The binder covers a patch of β-strands and neighbouring loops on the plasmid-derived single-stranded DNA-binding protein from Colwelliaceae. The strands present a mixture of nonpolar and polar side chains, and the loops add a proline-containing stretch and a segment near the N-terminus. The binder is a helical minibinder of 73 residues. Every structure here is predicted, and every binding outcome is inferred from those predictions without any measurement.

Target sequence: MSRSRHQLCQVTLLGNLVAKPEIRYQANPVLAVTELTLATTHRWQDKQQQTKEWTSYHQIKVVGNAVEEAIAQANKGDLLLVSGYLATNSINRSEIVHATTVEHFAKGFTPNINQVICSAELVSNVELVTSERGQPLAHFNVAISHRAYSEQKQQLIDHNITRTVQVWGHTASQLHQQASLGANLVIEGRLTYANDAEKTQQITAKSVHVLLK

Starting binder sequence: MKLSDFEKLDDPKLQKFIKKYKNSPEGLDFFLSALDSQGFSIKEVKKFSLDILEAIFKVQRKAYEALLKAARQ

The predicted pose of the binder on its target:
């Protein structure tokens, strides 16, 4: 059976710059490089009409013209729209977003966006637990494979990464019953971070679609 | 959140945006679904300036096209 190659890893973030980043230049080729932190806040109301919020802090690498076109003029608190993909920093092995586009906007009150859409292969069992409030929660690992142009290497690079996915509710129970190792998935969700020392990058899924083989 | 919810809204900026992209209904539907999945209300979408709204739409349209391509493999 020929395995279909899924080539989707798209992150979209609209949030606020946490601090003005330092811009540096590398050689061979000469490129501007920066690493920044973008904050996105997710707000919702619970069943008691109480407003809840959660802020995620994303580590973002920006390389090339986008640094000078968007980052150089940005200040702390300004709004950035980042499009990119999930990556692992080659130097310190951190789990980051590599930006492909960045747009800078003057500060203002705007809802934030935190979206990941990816194709993935299930590489672990789906573990199902019940929270203390009785809500189903599933955890599983996925392999995400995609190609992206590297400005630093000036060629397309194959990215093969593993990420933990969590999902709540009926989708969690369905996946536990129906998904088997090696399943091909399309996942839409948010990029979140575990409460551990490493701030392990996770996908909190809103939807998971199991593709037919 | 549905396209019809925006068509009822008396907001000239949003009406201009919808009119500009109404001939791309699948892309527009995907965009609205993505905002809905982020938990946006119509009131919150009104807070976007037209520039930001169009920038988000362009990114979301690319994501939609990539999703379609991945689904066909």
């Amino acid at each position: 059976m020929s395995r279909s190659r899924h080539q989707l890893c798209q992150v979209t973030l609209l949030g606020n710059l946490v601090a003005k980043p330092e811009i540096r230049y590398q050689a061979n080729p000469v490129l501007a490089v920066t690493e920044l932190t973008l904050a996105t806040t997710h707000r919702w109301q619970d069943k008691q009409q109480q407003t809840k919020e959660w802020t995620s802090y994303h580590q973002i690498k920006v390389v090339g013209n986008a640094v000078e076109e968007a980052i150089a003029q940005a200040n702390k608190g300004d709004l950035l729209l980042v499009s990119g993909y999930l990556a692992t920093n080659s130097i310190n092995r951190s789990e980051i977003v590599h930006a492909t586009t960045v747009e800078h906007f003057a500060k203002g009150f705007t809802p934030n966006i935190n979206q990941v859409i990816c194709s993935a292969e299930l590489v672990s069992n789906v573990e199902l637990v019940t929270s203390e409030r009785g809500q189903p929660l599933a955890h599983f690992n996925v392999a995400i494979s995609h190609r992206a142009y590297s400005e630093q290497k000036q060629q397309l690079i194959d990215h093969n990464i593993t990420r933990t996915v969590q999902v709540w509710g009926h989708t969690a129970s369905q996946l536990h019953q129906q998904a088997s190792l090696g399943a091909n998935l399309v996942i839409e969700g948010r990029l979140t971070y575990a409460n551990d020392a490493e701030k392990t990058q996770q996908i909190t899924a809103k939807s998971v679609h199991v593709l037919l083989k | 959140m549905k396209l019809s919810d925006f068509e009822k809204l008396d907001d000239p900026k949003l009406q201009k945006f919808i009119k500009k992209y109404k001939n791309s209904p699948e892309g527009l539907d995907f965009f609205l679904s993505a905002l809905d999945s982020q938990g946006f209300s119509i009131k919150e979408v009104k807070k976007f300036s037209l520039d930001i709204l169009e920038a988000i739409f362009k990114v979301q349209r690319k994501a939609y096209e990539a999703l379609l391509k991945a689904a066909r493999q």

At the start, S37 and Q38 in binder helix 3 hydrogen-bond to target E188 and the backbone of target N114, respectively. Binder F40, E44, K47 and F48 gather around target P111. Helix 5 of the binder runs across the target's strands, past F105, L81, T12 and L8, toward the target's N-terminus. Each variant is made from the best design so far, the incumbent, and is compared with it.

A55Y replaces a helix 5 alanine that only grazes target L81, E103 and F105. The variant's predicted engagement with the target fades sharply. The binder can no longer be placed with confidence, so there are no new contacts to interpret. A plausible reason is that the helix lies too close to the strands here to admit an aromatic ring. A55 stays.

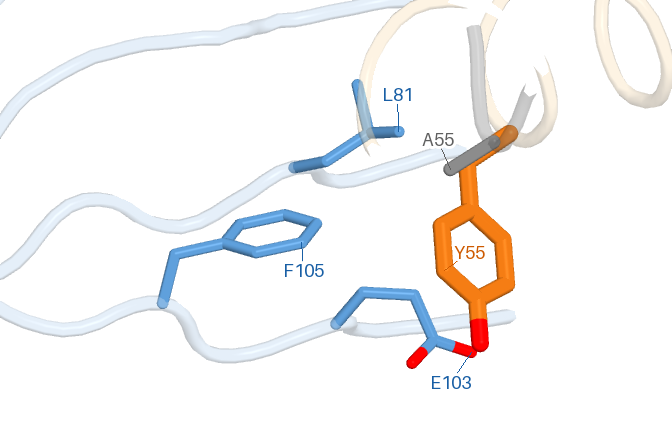
A55Y beside target L81, E103 and F105, with the old side chain in gray, the new one in orange and target residues in blue. Each close-up shows one of several predicted models, with close polar atoms joined by dashes; the description keeps to bonds found in a majority of the models.

K47Y changes a helix 4 lysine that rests against target P111. It appears to have little or no effect on predicted binding. The tyrosine lies against target F109 instead, and binder E44 loses its own contact with P111. The new packing probably just offsets what is given up, and the starting design remains the incumbent.

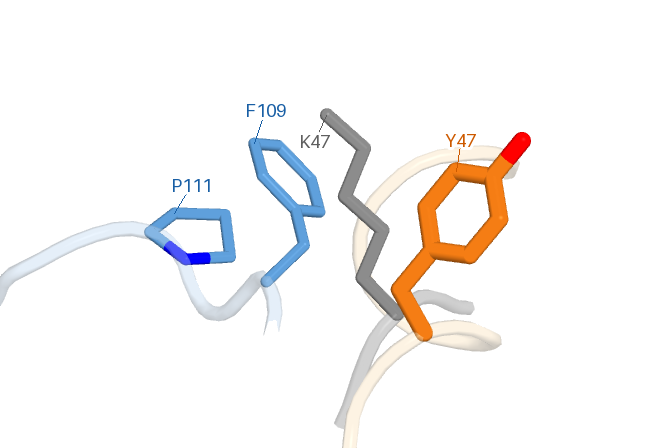
K47Y with target F109 and P111.

E44D shortens another helix 4 side chain that touches target P111. For predicted binding, the substitution is highly beneficial. The aspartate still touches P111, while binder V59 takes over from I56 against target L81, and binder F40 loses target N112. These shifts do not explain so large a gain, though the same charge on a shorter, less flexible side chain may fit better beside the loop. E44D is carried forward.

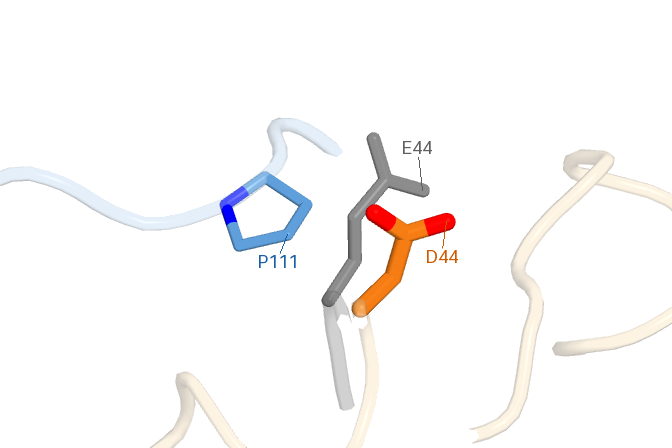
E44D next to target P111.

F48R puts arginine in place of a binder loop phenylalanine that contacts target L14, T110 and P111. Predicted binding goes down. The arginine keeps T110 and hydrogen-bonds to the backbone of target F109, but gives up L14 and P111. Among other shifts, binder S37 loses its hydrogen bond to target E188. A charged group may be too costly to bury in this largely nonpolar spot, even with a backbone partner. F48 is retained.

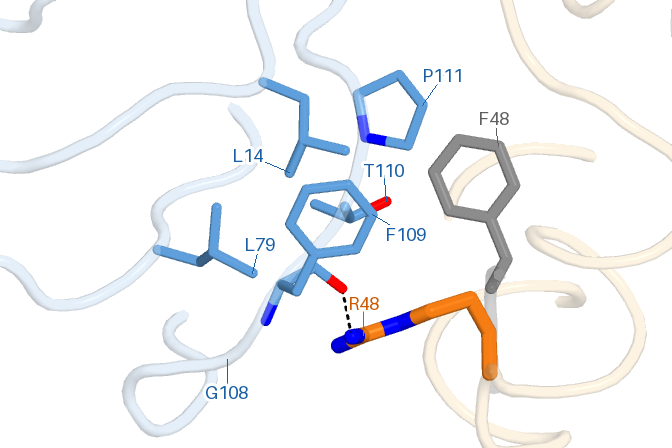
F48R among target L14, L79, G108, F109, T110 and P111.

A55M puts a flexible, nonpolar side chain where the helix 5 alanine lightly brushes target L81, E103 and F105. With A55M, the binder is predicted to bind far less avidly. As with tyrosine, no reliable bound arrangement emerges. Methionine should suit leucine and phenylalanine chemically, so lack of room is the likelier problem. The E44D design remains the incumbent.

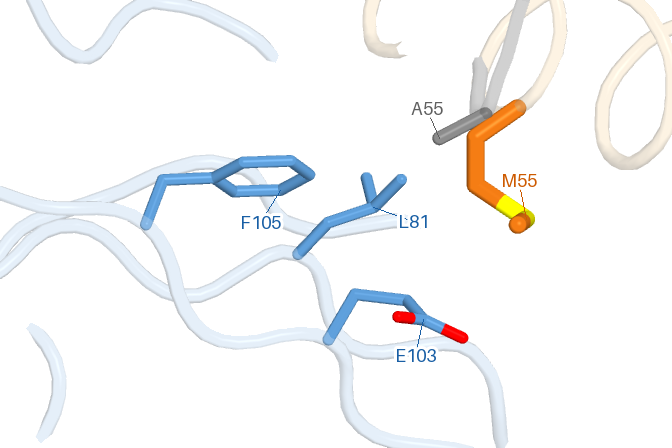
A55M with target L81, E103 and F105.

A70V sits near the end of helix 5, where the alanine's backbone hydrogen-bonds to target H6. Think of it as an upgrade to predicted binding. In place of that hydrogen bond, the valine packs against target H6 and L8. Its two extra methyl groups probably cover more of the surface where the target's N-terminal segment enters a strand. The incumbent is now E44D/A70V.

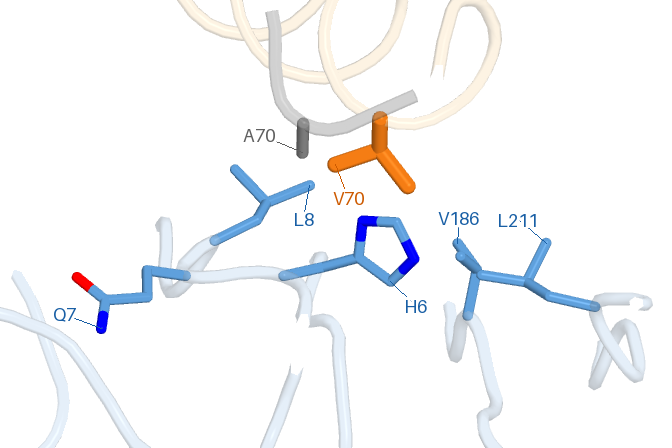
A70V among target H6, Q7, L8, V186 and L211.

D44E restores the original glutamate in helix 4, where the aspartate lies against target P111. This variant's modelled engagement with the target falls steeply. The glutamate finds no stable contact, binder K47 loses target P111, and binder F48 loses target L14. One extra methylene seems to unsettle the neighbouring side chains, and the preference for aspartate holds with either alanine or valine at position 70. D44 stays.

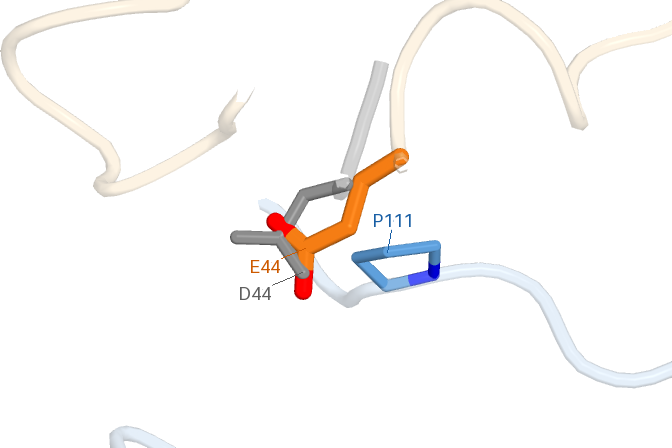
D44E next to target P111.

A34I enlarges a helix 3 alanine that only just reaches target Q115. It appears to leave predicted binding about where it was. The isoleucine packs against Q115, binder K47 and I56 gain contacts with target F109 and L81, respectively, and binder Q60 adds a hydrogen bond to target T12. The added contacts bring no clear benefit, perhaps because a polar glutamine is an indifferent partner for isoleucine. The substitution is not kept.

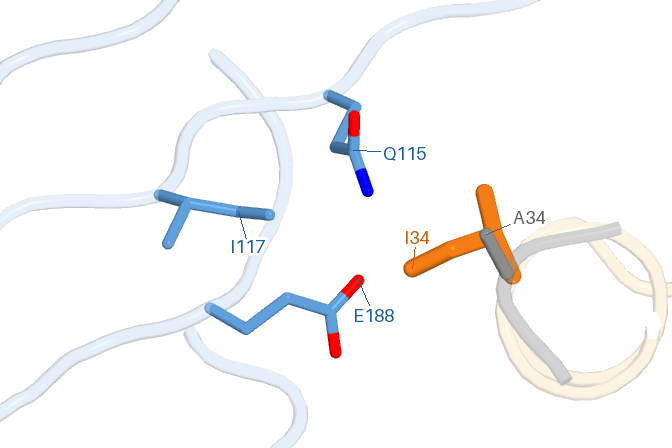
A34I with target Q115, I117 and E188.

A34M gives the same alanine, at the fringe of target Q115, a longer and unbranched side chain. For computed binding, this is beneficial. The methionine reaches target I113, and binder F30 settles against target I117, although binder V70 loses target L8. The I56 and Q60 contacts seen with isoleucine appear again, so they are unlikely to explain the gain alone. Reaching a nonpolar partner is the likelier difference. The incumbent becomes A34M/E44D/A70V.

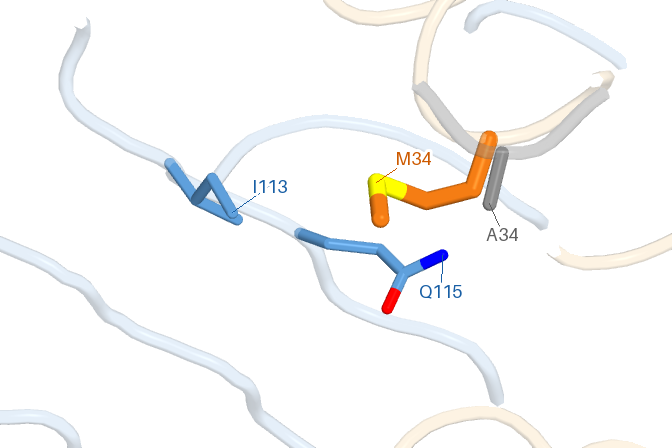
A34M with target I113 and Q115.

A55D introduces a small acidic side chain where the helix 5 alanine skims target L81, E103 and F105. Predicted binding goes down a long way. The aspartate sits close to the like charge of E103, and binder S37 and K47 lose their contacts with target E188 and P111. Repulsion probably contributes, but two uncharged replacements also fare badly, which suggests a site too tight for much more than a methyl group. The incumbent keeps A55.

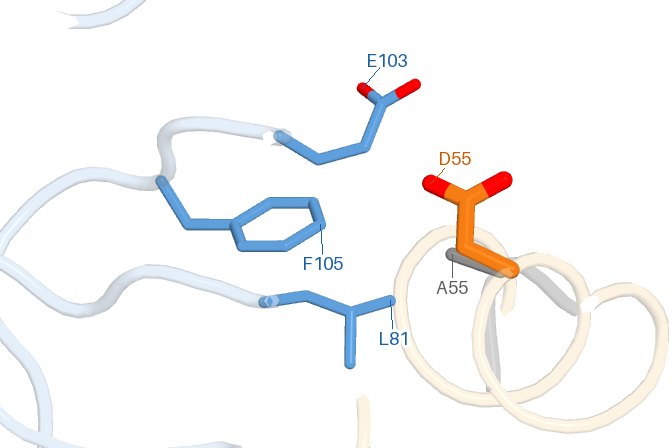
A55D with target L81, E103 and F105.

F48I swaps the binder loop's aromatic ring, which lies against target L14, T110 and P111, for a branched aliphatic group. With F48I, the binder is expected to bind much as before. The isoleucine keeps only T110, and binder F30, S37 and K47 lose their contacts with target I117, E188 and P111. Binder I56 picks up target L14 and binder V70 regains target L8, which may compensate. The incumbent is unchanged.

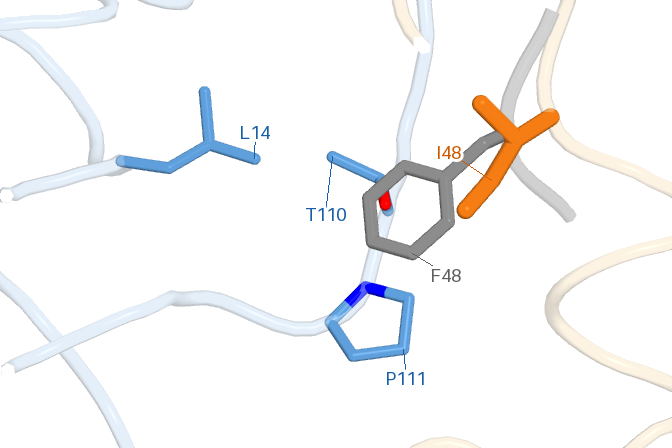
F48I with target L14, T110 and P111.

K47Y is now made in the A34M/E44D/A70V background, where the helix 4 lysine still leans on target P111. Think of it as neutral for predicted binding. The tyrosine touches both target F109 and P111, but binder D44 loses P111. In both backgrounds the ring gains a contact while position 44 loses one, which may be why nothing is gained overall. K47 stays.

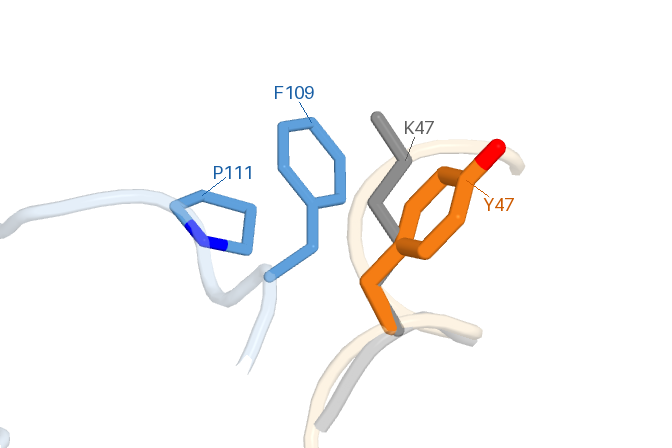
K47Y beside target F109 and P111.

F48L places leucine at the binder loop position where phenylalanine meets target L14, T110 and P111. The variant's predicted engagement with the target remains about steady. The leucine makes only glancing contact with T110, and the same F30, S37 and K47 contacts disappear as with isoleucine. Those contacts and the ring itself thus look dispensable, which points to charge as arginine's likely drawback here. The incumbent keeps F48.

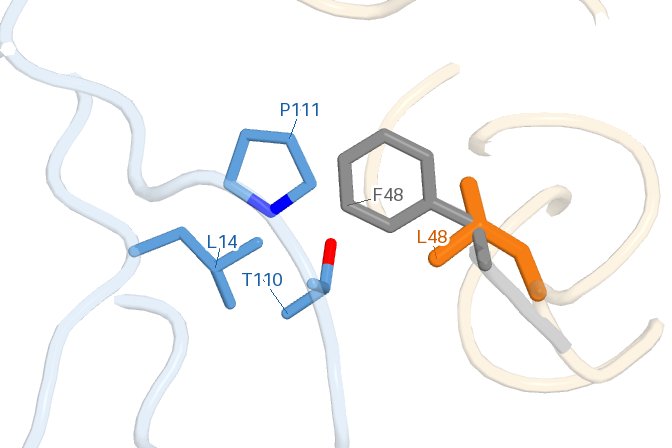
F48L with target L14, T110 and P111.

F40I alters the loop between binder helices 3 and 4, where phenylalanine spans target P111 and I113. It appears to have no appreciable effect on modelled binding. The isoleucine holds P111 but does not reach I113, and binder D44 loses its P111 contact. A smaller nonpolar group seems sufficient, possibly because binder M34, Q38 and I56 still cover target I113. The substitution is not carried forward.

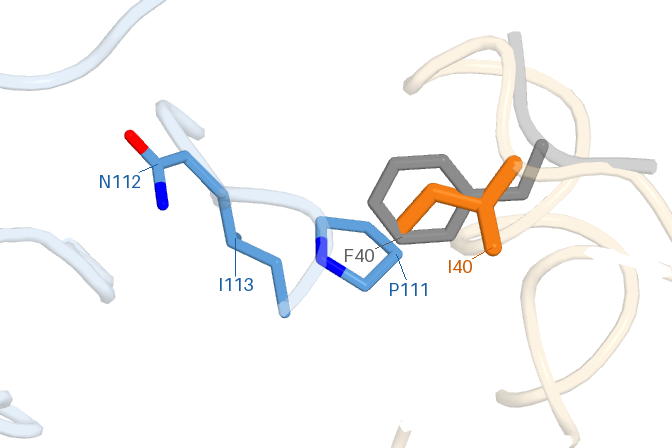
F40I with target P111, N112 and I113.

F40E replaces that same ring, set against target P111 and I113, with an acidic side chain. For predicted binding, this is harmful. The glutamate touches P111, but binder D44 and K47 both lose it, and binder S37 trades its hydrogen bond to target E188 for contact with target K206. Since isoleucine also gives up I113 at no evident cost, the likelier problem is a carboxylate against a nonpolar stretch of the target. F40 stays.

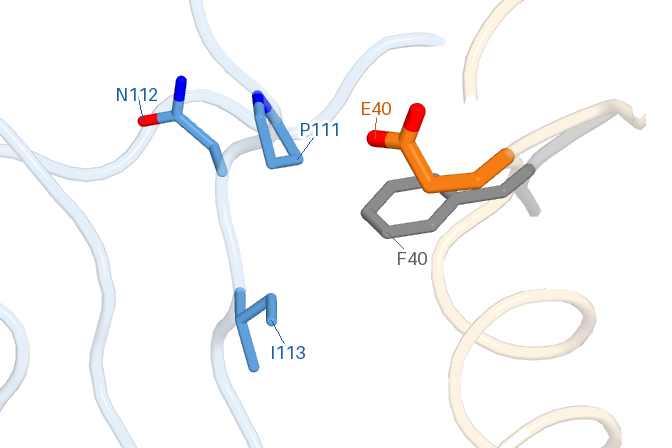
F40E with target P111, N112 and I113.

D51N removes the charge from a helix 5 aspartate that, in the incumbent, only brushes target F105. Predicted binding stays put. The asparagine makes the same marginal contact, so the position probably lies too far toward the edge of the interface for its charge to matter. D51 is retained.

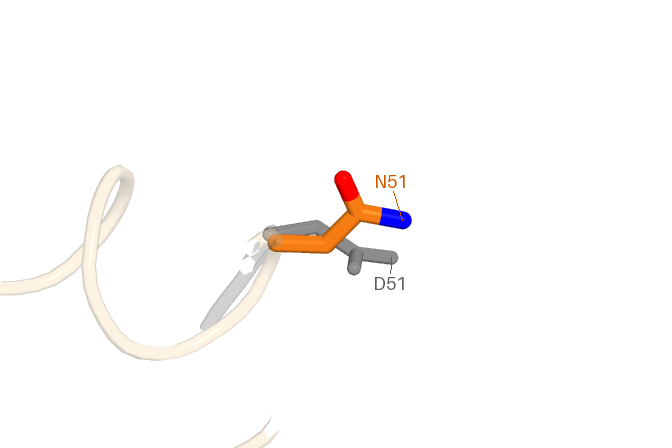
D51N, with no target residue near enough to be drawn.

The best design overall is A34M/E44D/A70V. It is predicted to bind far better than the starting design, and its interface is modelled with confidence.

Final binder sequence: MKLSDFEKLDDPKLQKFIKKYKNSPEGLDFFLSMLDSQGFSIKDVKKFSLDILEAIFKVQRKAYEALLKVARQ

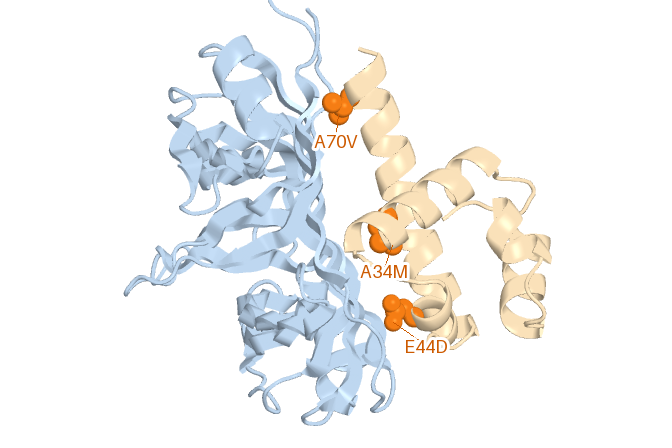
The whole final complex, with the target in pale blue, the binder in pale orange and the side chains that differ from the start as orange spheres.

On this target, the predictions favor a binder that lays helix 5 closely across the strands. Nonpolar binder residues I52, I56, V59 and L67 cover target F105, L81, I113, T12, L8 and V186, while binder S37, Q38 and Q60 supply hydrogen bonds. None of these positions is varied, so their roles rest on the modelled contacts alone. Extra nonpolar surface is favored in two places: methionine at binder position 34, which reaches target I113 where isoleucine does not, and valine at binder position 70, against the target's N-terminal segment.

Around target P111, the predictions strongly favor aspartate over glutamate at binder position 44, together with nonpolar side chains at binder positions 40 and 48. These need not be aromatic, since isoleucine serves about as well at either one, as does leucine at 48. Binder position 47 accepts lysine or tyrosine, and 51 accepts aspartate or asparagine. The changes to avoid in the binder are glutamate at 40 or 44, arginine at 48, and added bulk or negative charge at 55, where alanine facing target L81, E103 and F105 is strongly favored over every replacement tried.